# Mutations in a minibinder modelled against YjcQ

The target was the YjcQ protein from Eggerthellaceae.

Target sequence: MSSDDFDVIVYKVLAYIMACAKADVVPSIAKAREISKAGSVYWAMVARSMVADGLIVGVSVETYYDGTSEVTAGTDFGITQRGAQYLRDSSKMREAAHLLGSAFTESLPILIEATKALL

Starting binder: SPRRRRLIRRIRRVLRRARRRKRELEEEFRRNPDPLRRDALDFVIEPFDVAIFALEQRLAALEAGGPEVNDPEYLRERERFAELVEELIRASQ

Structure prediction before any mutation:
């Protein structure tokens, strides 16, 4: 069973924020957390990374004296142009995997071996 | 050297597999009129083009007994190839 890895969570959250923007609706950080299905520690790490990479704005990650973290959003919570670009690139790759099926998955072992041969 | 000979055989094997797989993908591209599927095939074919170029350069240097390829364009393409493969692996999950 595949788990929701870091990149999958980033993709899902960015897709949600973009859908909100297209629908003229303010995104909810609570809904984004729910979509991530991540626990509080992992969610804080993902949110911190998205902010640091410039994919979203209007999000703060606070770490309190007891070691816990809180992810909050301001009124400017949204996706950046860099986040939109990331979303477009990730969507193309996932679409390719879906559309191609075995043609996609049979290609990966060969490319991995090529990587090893080039090191 | 035994290490050099093993590497040459490995590269030749990977090149044969990569060239055959690329041809299979290109044939599928030619037979498929769907623009979305053609775009998807282009994404998967591109890493093969980059890999084959880099492997051919390295193989030629090894077979000639010369130094490792250190041309800036080759090194940039090799790094680009590694990034493409990482993206494809993530997409497969």
């Amino acid at each position: 069973m595949s788990s929701d890895d870091f990149d999958v969570i980033v993709y899902k959250v960015l897709a949600y924020i973009m859908a909100c923007a297209k629908a003229d609706v303010v995104p909810s950080i609570a809904k984004a957390r729910e979509i991530s299905k991540a626990g509080s520690v992992y969610w804080a790490m993902v949110a911190r990374s998205m902010v640091a990479d410039g994919l979203i704005v209007g999000v703060s990650v606070e770490t309190y004296y007891d070691g816990t973290s809180e992810v909050t959003a301001g009124t400017d919570f949204g996706i950046t142009q860099r986040g939109a670009q990331y979303l477009r690139d990730s969507s193309k790759m996932r679409e390719a995997a879906h559309l191609l099926g075995s043609a996609f998955t049979e290609s990966l072992p060969i490319l991995i071996e090529a990587t090893k041969a080039l090191l | 050297s035994p290490r050099r000979r093993r590497l040459i055989r490995r590269i030749r094997r990977v090149l044969r597999r990569a060239r055959r797989r690329k041809r299979e993908l290109e044939e599928e591209f030619r037979r498929n009129p769907d623009p979305l599927r053609r775009d998807a095939l282009d994404f998967v074919i591109e890493p093969f083009d980059v890999a084959i170029f880099a492997l051919e350069q390295r193989l030629a240097a090894l077979e000639a007994g010369g130094p490792e390829v250190n041309d800036p364009e080759y090194l940039r393409e090799r790094e680009r190839f590694a990034e493409l493969v990482e993206e494809l692996i993530r997409a497969s999950q």

All structures and outcomes described here were computed, and none was measured in an experiment.

## Candidate 1: R21Q and A54I

With R21Q in binder helix 1 and A54I in helix 2, the candidate was predicted to bind more tightly than the starting design. Q21 kept the arginine's contacts with target S107 and I110, including the hydrogen bond to S107, but lost a salt bridge to E106 and a hydrogen bond to the A103 backbone. I54, like the alanine, lay against target L118, and binder L55 and R58 gained contacts nearby. A larger hydrophobic group may have suited that leucine, although neither mutation was tested alone. This candidate became the parent.

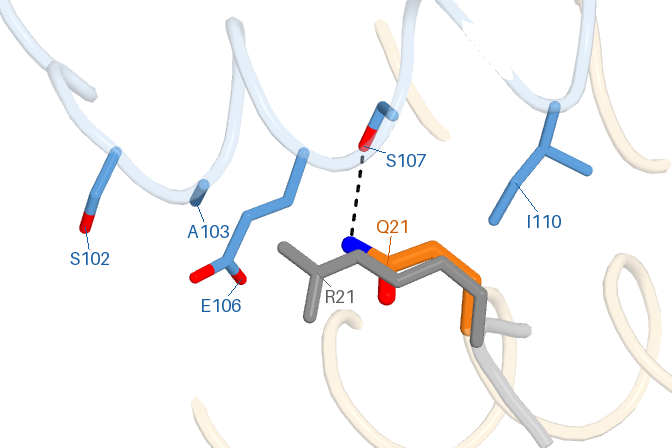
R21Q near target A103, E106, S107 and I110, with the old side chain in gray, the new one in orange and target residues in blue. Throughout, dashed lines are the polar contacts of just the one model drawn; some don't hold up in repeat predictions, and the text doesn't count them.

## Candidate 2: R17E, L36E and A91E

R17E, L36E and A91E together had a strongly negative predicted effect. In the parent, R17 rested on target I110, L36 grazed L99, and A91 sat against M93, R94 and F104. The candidate could not be placed reliably, so its contacts were unknown. Acidic groups beside largely hydrophobic surfaces may have been costly, but no single mutation could be blamed. The parent was kept.

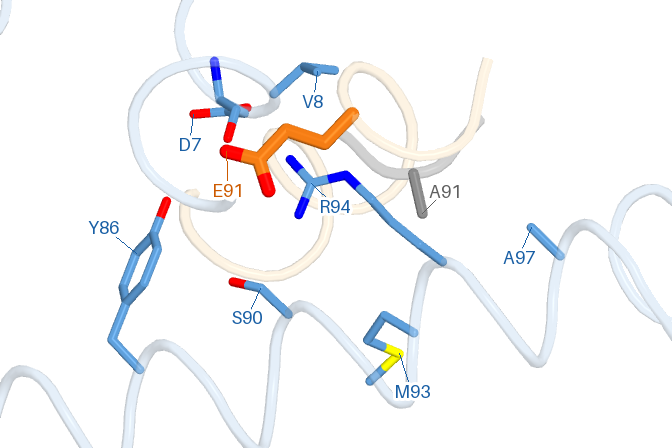
A91E laid onto the parent's pose, near target S90, M93, R94 and A97.

## Candidate 3: F43D

For F43D, in helix 2, the predicted effect was positive. The phenylalanine had leaned on target K92 and M93. Aspartate still touched both and added a salt bridge to K92, suggesting that a negative charge suited this lysine better than an aromatic ring did. Elsewhere, binder L36 reached target Y16 and I35, and the backbone of binder R90 formed a hydrogen bond to target R94. F43D was carried into the new parent.

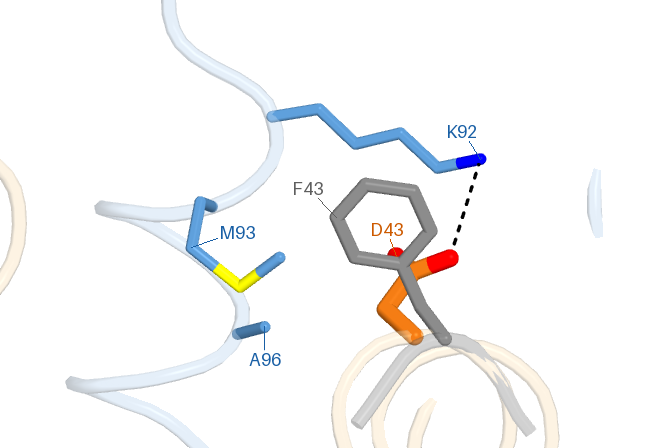
F43D beside target K92, M93 and A96, with the old binder laid onto the new pose.

## Candidate 4: A40L

The A40L candidate was expected to be a weaker binder than the parent, and was dropped. A40, in helix 2, fitted against target A96 and L100. Leucine also reached K92 and L99, but binder L36 lost L99 and binder R90 lost its hydrogen bond to R94. The larger side chain may have crowded a spot where the helices approached closely.

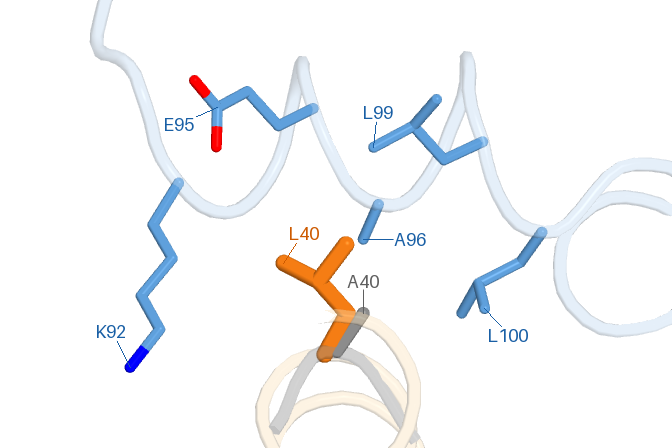
A40L among target K92, A96, L99 and L100, with the old binder laid onto the new pose.

## Candidate 5: L36Q

L36Q left predicted binding about the same. In helix 2, L36 had touched target A15, Y16, I35 and L99, whereas the polar glutamine only brushed L99. Neighboring binder P35 also lost target A19 and C20. This hydrophobic patch apparently contributed little, and the parent stayed.

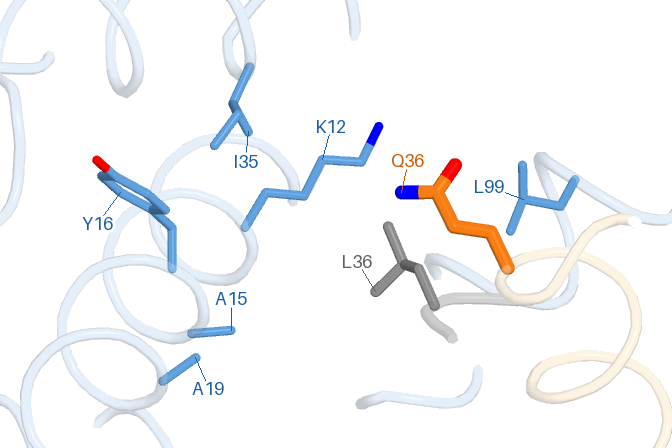
L36Q near target A15, Y16, I35 and L99.

## Candidate 6: E46D, P47V and E87A

The predicted effect of combining E46D, P47V and E87A was roughly neutral. Neither acid at position 46 made lasting contact with the target, and valine took over the proline's contact with target L111. In helix 3, A87 kept the glutamate's contact with target M93 and also met D89. Removing a negative charge near that aspartate, plus a new salt bridge from binder E79 to target R82, brought no net gain. The parent was unchanged.

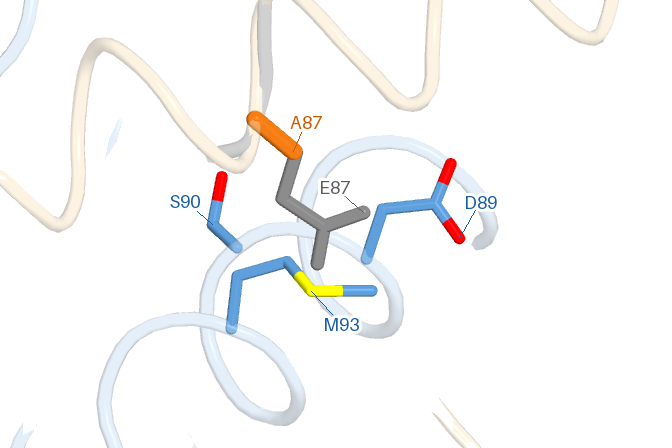
E87A near target D89, S90 and M93, with the old binder laid onto the new pose.

## Candidate 7: A40M and A51I

Carrying A40M and A51I, both in helix 2, this candidate was predicted to bind more weakly. M40 extended beyond the alanine's partners, target A96 and L100, to E95 and L99. A51 had only skimmed target L111 and A114, while I51 pressed against A114 and L118. As with A40L, binder R90 lost its hydrogen bond to R94. Extra bulk at either position could have been responsible, and neither mutation was kept.

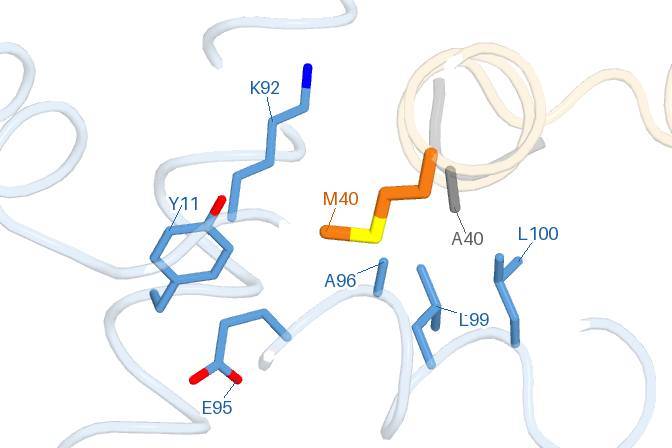
A40M among target E95, A96, L99 and L100.

## Candidate 8: A91E and S92W

A91E and S92W, at the end of helix 3, gave a candidate expected to be a much weaker binder. E91 still touched target M93 and added a hydrogen bond to target S91. Binder S92 had lain just within reach of target F104 and L108; tryptophan contacted both, along with A97 and T105. However, binder D43 and E87 lost M93, so accommodating the new side chains may have disturbed the existing fit. Both candidates containing A91E fared poorly, though neither isolated it. The pair was discarded.

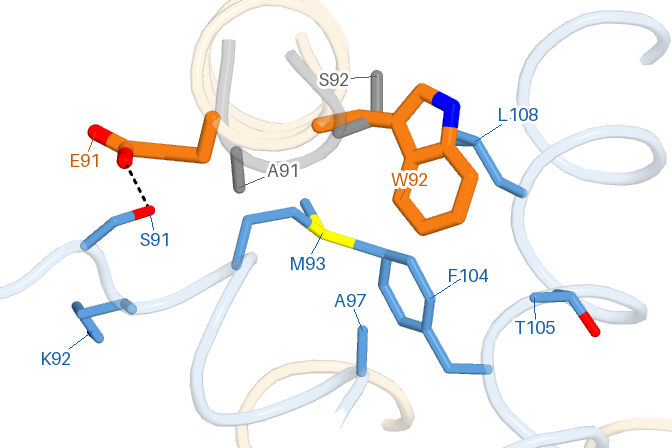
A91E and S92W near target S91, M93, F104 and L108, with the old binder laid onto the new pose.

## Candidate 9: L36M

L36M made no appreciable difference to predicted binding and was not adopted. Methionine held on to target L99 but gave up the leucine's contacts with A15, Y16 and I35. Together with L36Q, this suggested that position 36 tolerated both polar and nonpolar uncharged side chains.

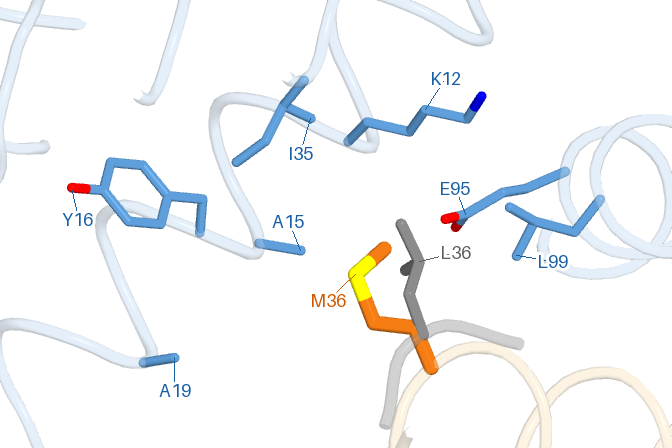
L36M near target A15, Y16, I35 and L99.

## Candidate 10: R17V

With R17V in helix 1, the candidate was predicted to bind about as tightly as the parent, which was retained. Valine preserved the contact with target I110 but could not form the arginine's salt bridge to E113. Binder R10 paired with E113 instead, which may have compensated.

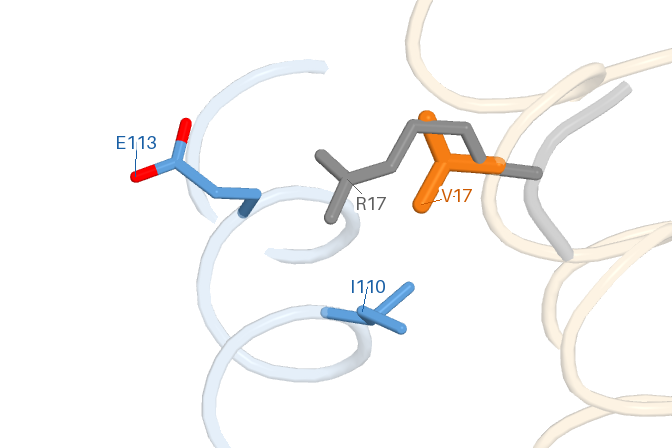
R17V beside target I110 and E113.

## Candidate 11: A51L

The predicted effect of A51L was negative, so the mutation was dropped. Where alanine had lightly touched target L111 and A114, leucine sat against A114. Since the candidate with A51I had also lost ground, this position probably had little room for a large side chain.

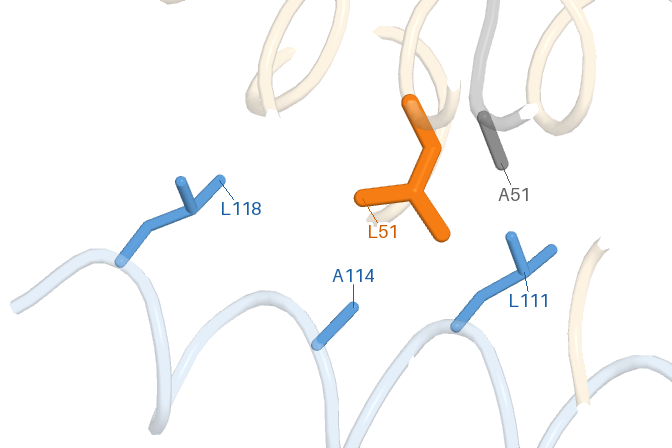
A51L facing target L111, A114 and L118.

## Candidate 12: P47V, R58Y and E87A

P47V, R58Y and E87A produced a candidate expected to be about as strong a binder as the parent. V47 again met target L111, and A87 met D89 and M93. In helix 2, Y58 kept the contact with target L118 but lost the arginine's hydrogen bonds to the A117 and L118 backbone. Binder R80 gained a salt bridge to target D89, while binder E83 came close to that same acid. Gains and losses may have cancelled, and the parent stood.

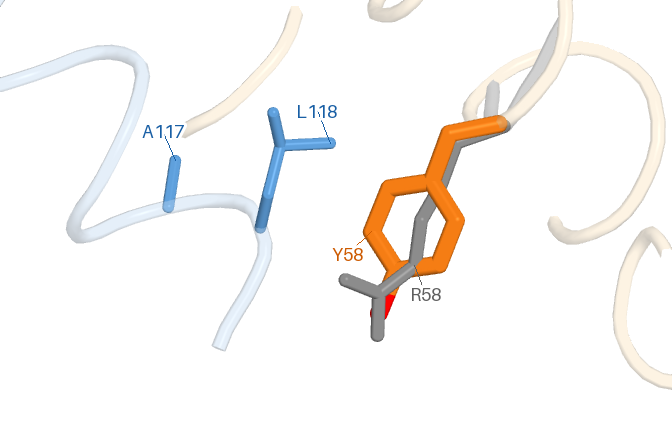
R58Y beside target A117 and L118, with the old binder laid onto the new pose.

## Candidate 13: L41I, F81E and L88K

After L41I, F81E and L88K, the binder was predicted to bind far more weakly. In the parent, L41 touched target L100, while in helix 3 F81 covered L111, A114, T115 and L118, and L88 met M93, F104 and L108. No dependable model of the new complex emerged. Placing charges on these hydrophobic patches seemed a likelier cause than the conservative L41I, but the effects were not separated. All three mutations were rejected.

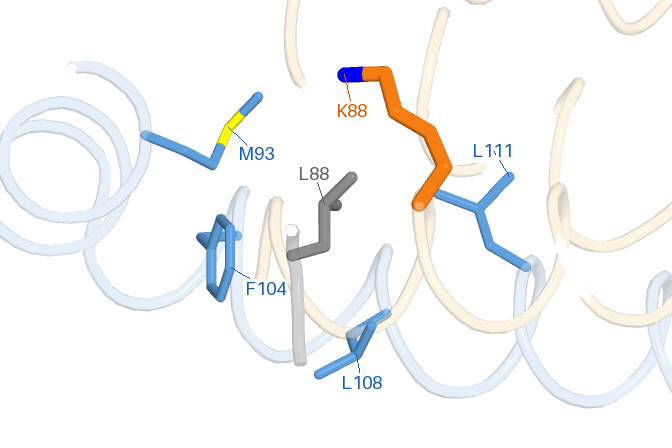
L88K laid onto the parent's pose, near target M93, F104, L108 and L111.

## Candidate 14: I11K, F81S and E87T

The combination of I11K, F81S and E87T had a large negative predicted effect and was set aside. In helix 1, K11 turned a glancing contact with target A117 into a hydrogen bond to its backbone. T87 stayed against target M93. S81, however, retained only faint contact with target T115 and L118. Losing the ring's broad hydrophobic coverage would fit both this result and the one with F81E, although position 81 was never changed alone.

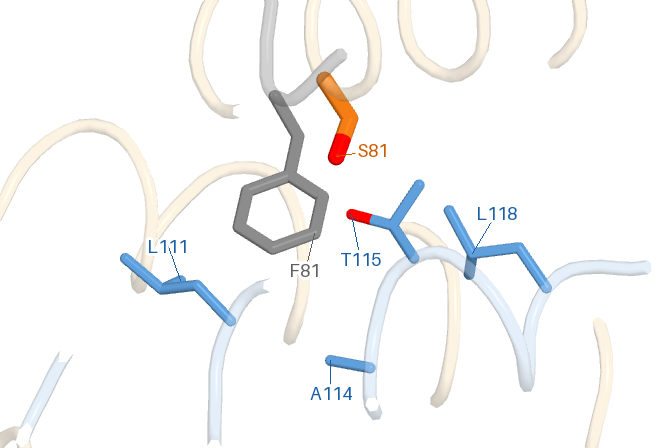
F81S facing target L111, A114, T115 and L118.

## Candidate 15: V44I

For V44I, in helix 2, the predicted effect was negligible. Valine touched target L100, and the slightly longer isoleucine also reached F104 and S107. The site evidently had room for an extra carbon, but the added contact brought no advantage, and the parent remained.

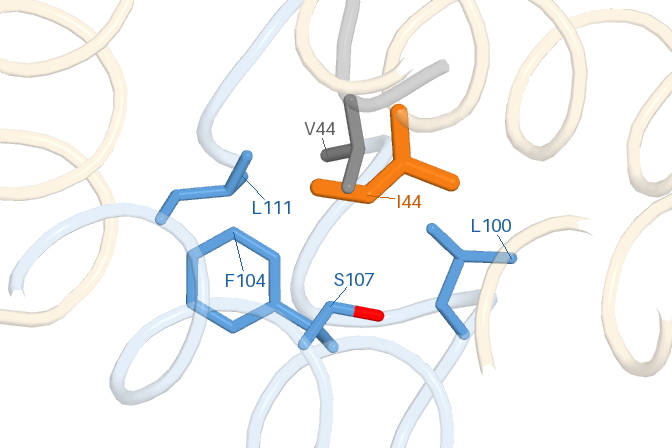
V44I near target L100, F104, S107 and L111.

## Candidate 16: F48Y and L88V

A candidate with F48Y and L88V was expected to be a far weaker binder, and it sat differently on the target. F48, in helix 2, had rested on target S107, I110 and L111. Tyrosine lost L111 and made a hydrogen bond to the A103 backbone. The shorter V88 had no consistent target contact, whereas leucine had reached M93, F104 and L108. Either the added hydroxyl or the lost reach could have shifted the binder. Neither mutation was retained.

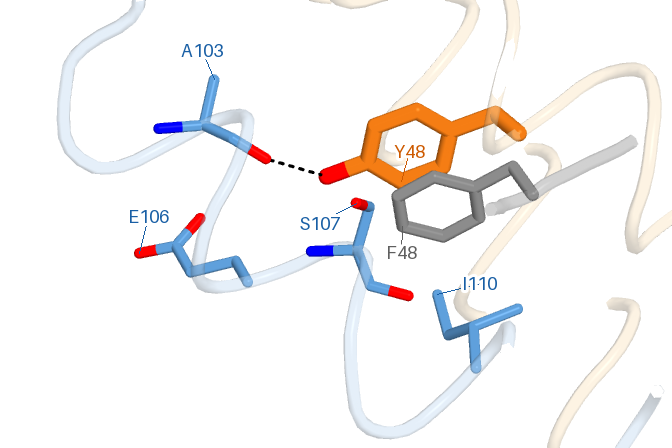
F48Y near target A103, S107 and I110, with the old binder laid onto the new pose.

## Candidate 17: R78K

Predicted binding was essentially unchanged by R78K, and the parent was kept. R78, in helix 3, had lain against target L118 and formed a hydrogen bond to its backbone, while lysine only grazed that residue. The hydrogen bond therefore appeared dispensable.

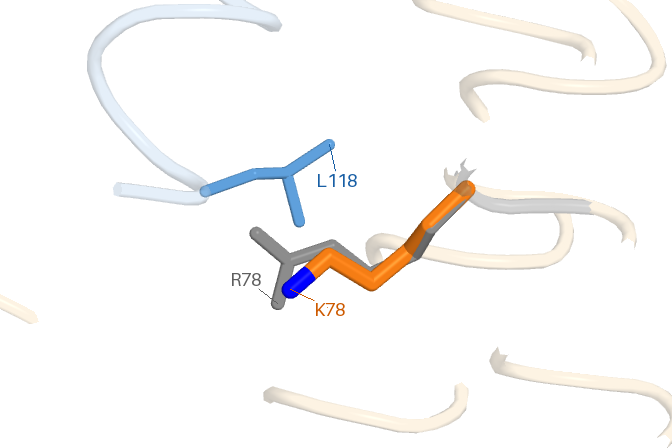
R78K beside target L118, with the old binder laid onto the new pose.

## Candidate 18: L36Q, P47V and E87A

With L36Q, P47V and E87A, the candidate was predicted to bind more tightly, and it replaced the parent. Q36 gave up target A15, Y16 and I35 and just brushed L99. V47 kept L111, and A87 touched D89 as well as M93. Binder R80 formed a salt bridge to target D89, with binder E83 again near that acid, while binder D43 lost its salt bridge to K92. Each mutation had appeared earlier in a neutral candidate, and the contacts did not explain why this combination did better.

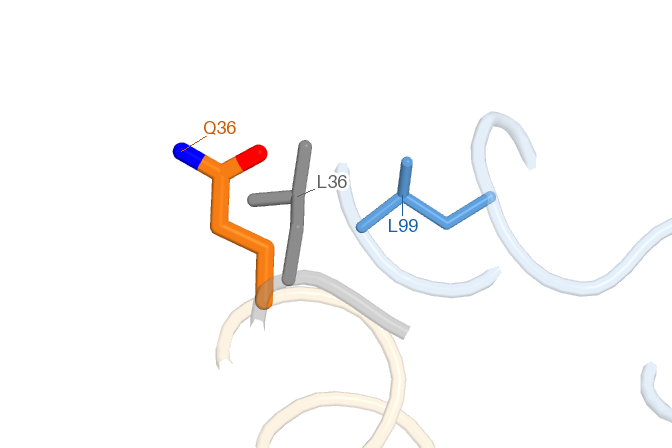
L36Q near target L99, with the old binder laid onto the new pose.

## The resulting design

Candidate 18 was the best overall, carrying R21Q, L36Q, F43D, P47V, A54I and E87A. It was predicted to bind far more tightly than the starting design, and its interface was modelled with confidence.

Final binder: SPRRRRLIRRIRRVLRRARRQKRELEEEFRRNPDPQRRDALDDVIEVFDVAIFILEQRLAALEAGGPEVNDPEYLRERERFAELVEALIRASQ

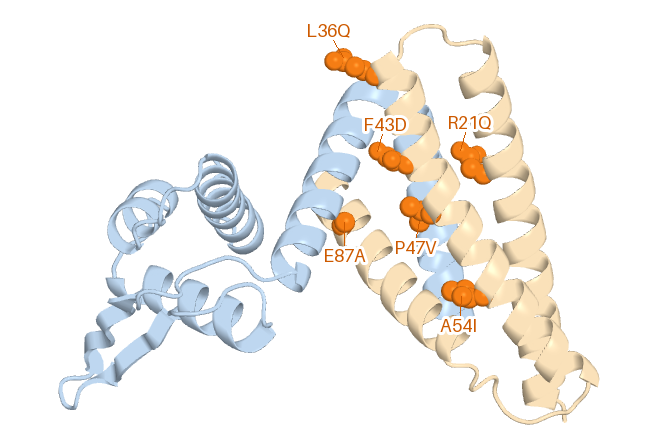
The whole final complex, with the target in pale blue, the binder in pale orange and the side chains that differ from the start as orange spheres.

## What the predictions favored

The predictions favored hydrophobic coverage of the target's helical surface from M93 to L118. Binder F48 lay on target I110 and L111, F81 on the stretch from L111 to L118, and L88 on M93 and F104. Every candidate that altered one of these positions was predicted to bind much more weakly, though always with other mutations present. Binder L41 on target L100, V47 on L111, and I54 and L55 on L118 extended this nonpolar face.

Small side chains were favored at binder positions 40 and 51, where added bulk went with weaker predicted binding. Polar residues suited other sites: aspartate at binder position 43, beside target K92, was the only mutation to improve the prediction on its own, and Q21 preserved a hydrogen bond to target S107. Binder positions 17, 36, 44 and 78 tolerated the single substitutions tried.

The predictions argued against charged or shortened side chains at binder positions 81 and 88 and, less conclusively, against tyrosine at 48, glutamate at 91 and tryptophan at 92. For this target, they favored keeping the hydrophobic fit intact over simply adding contacts.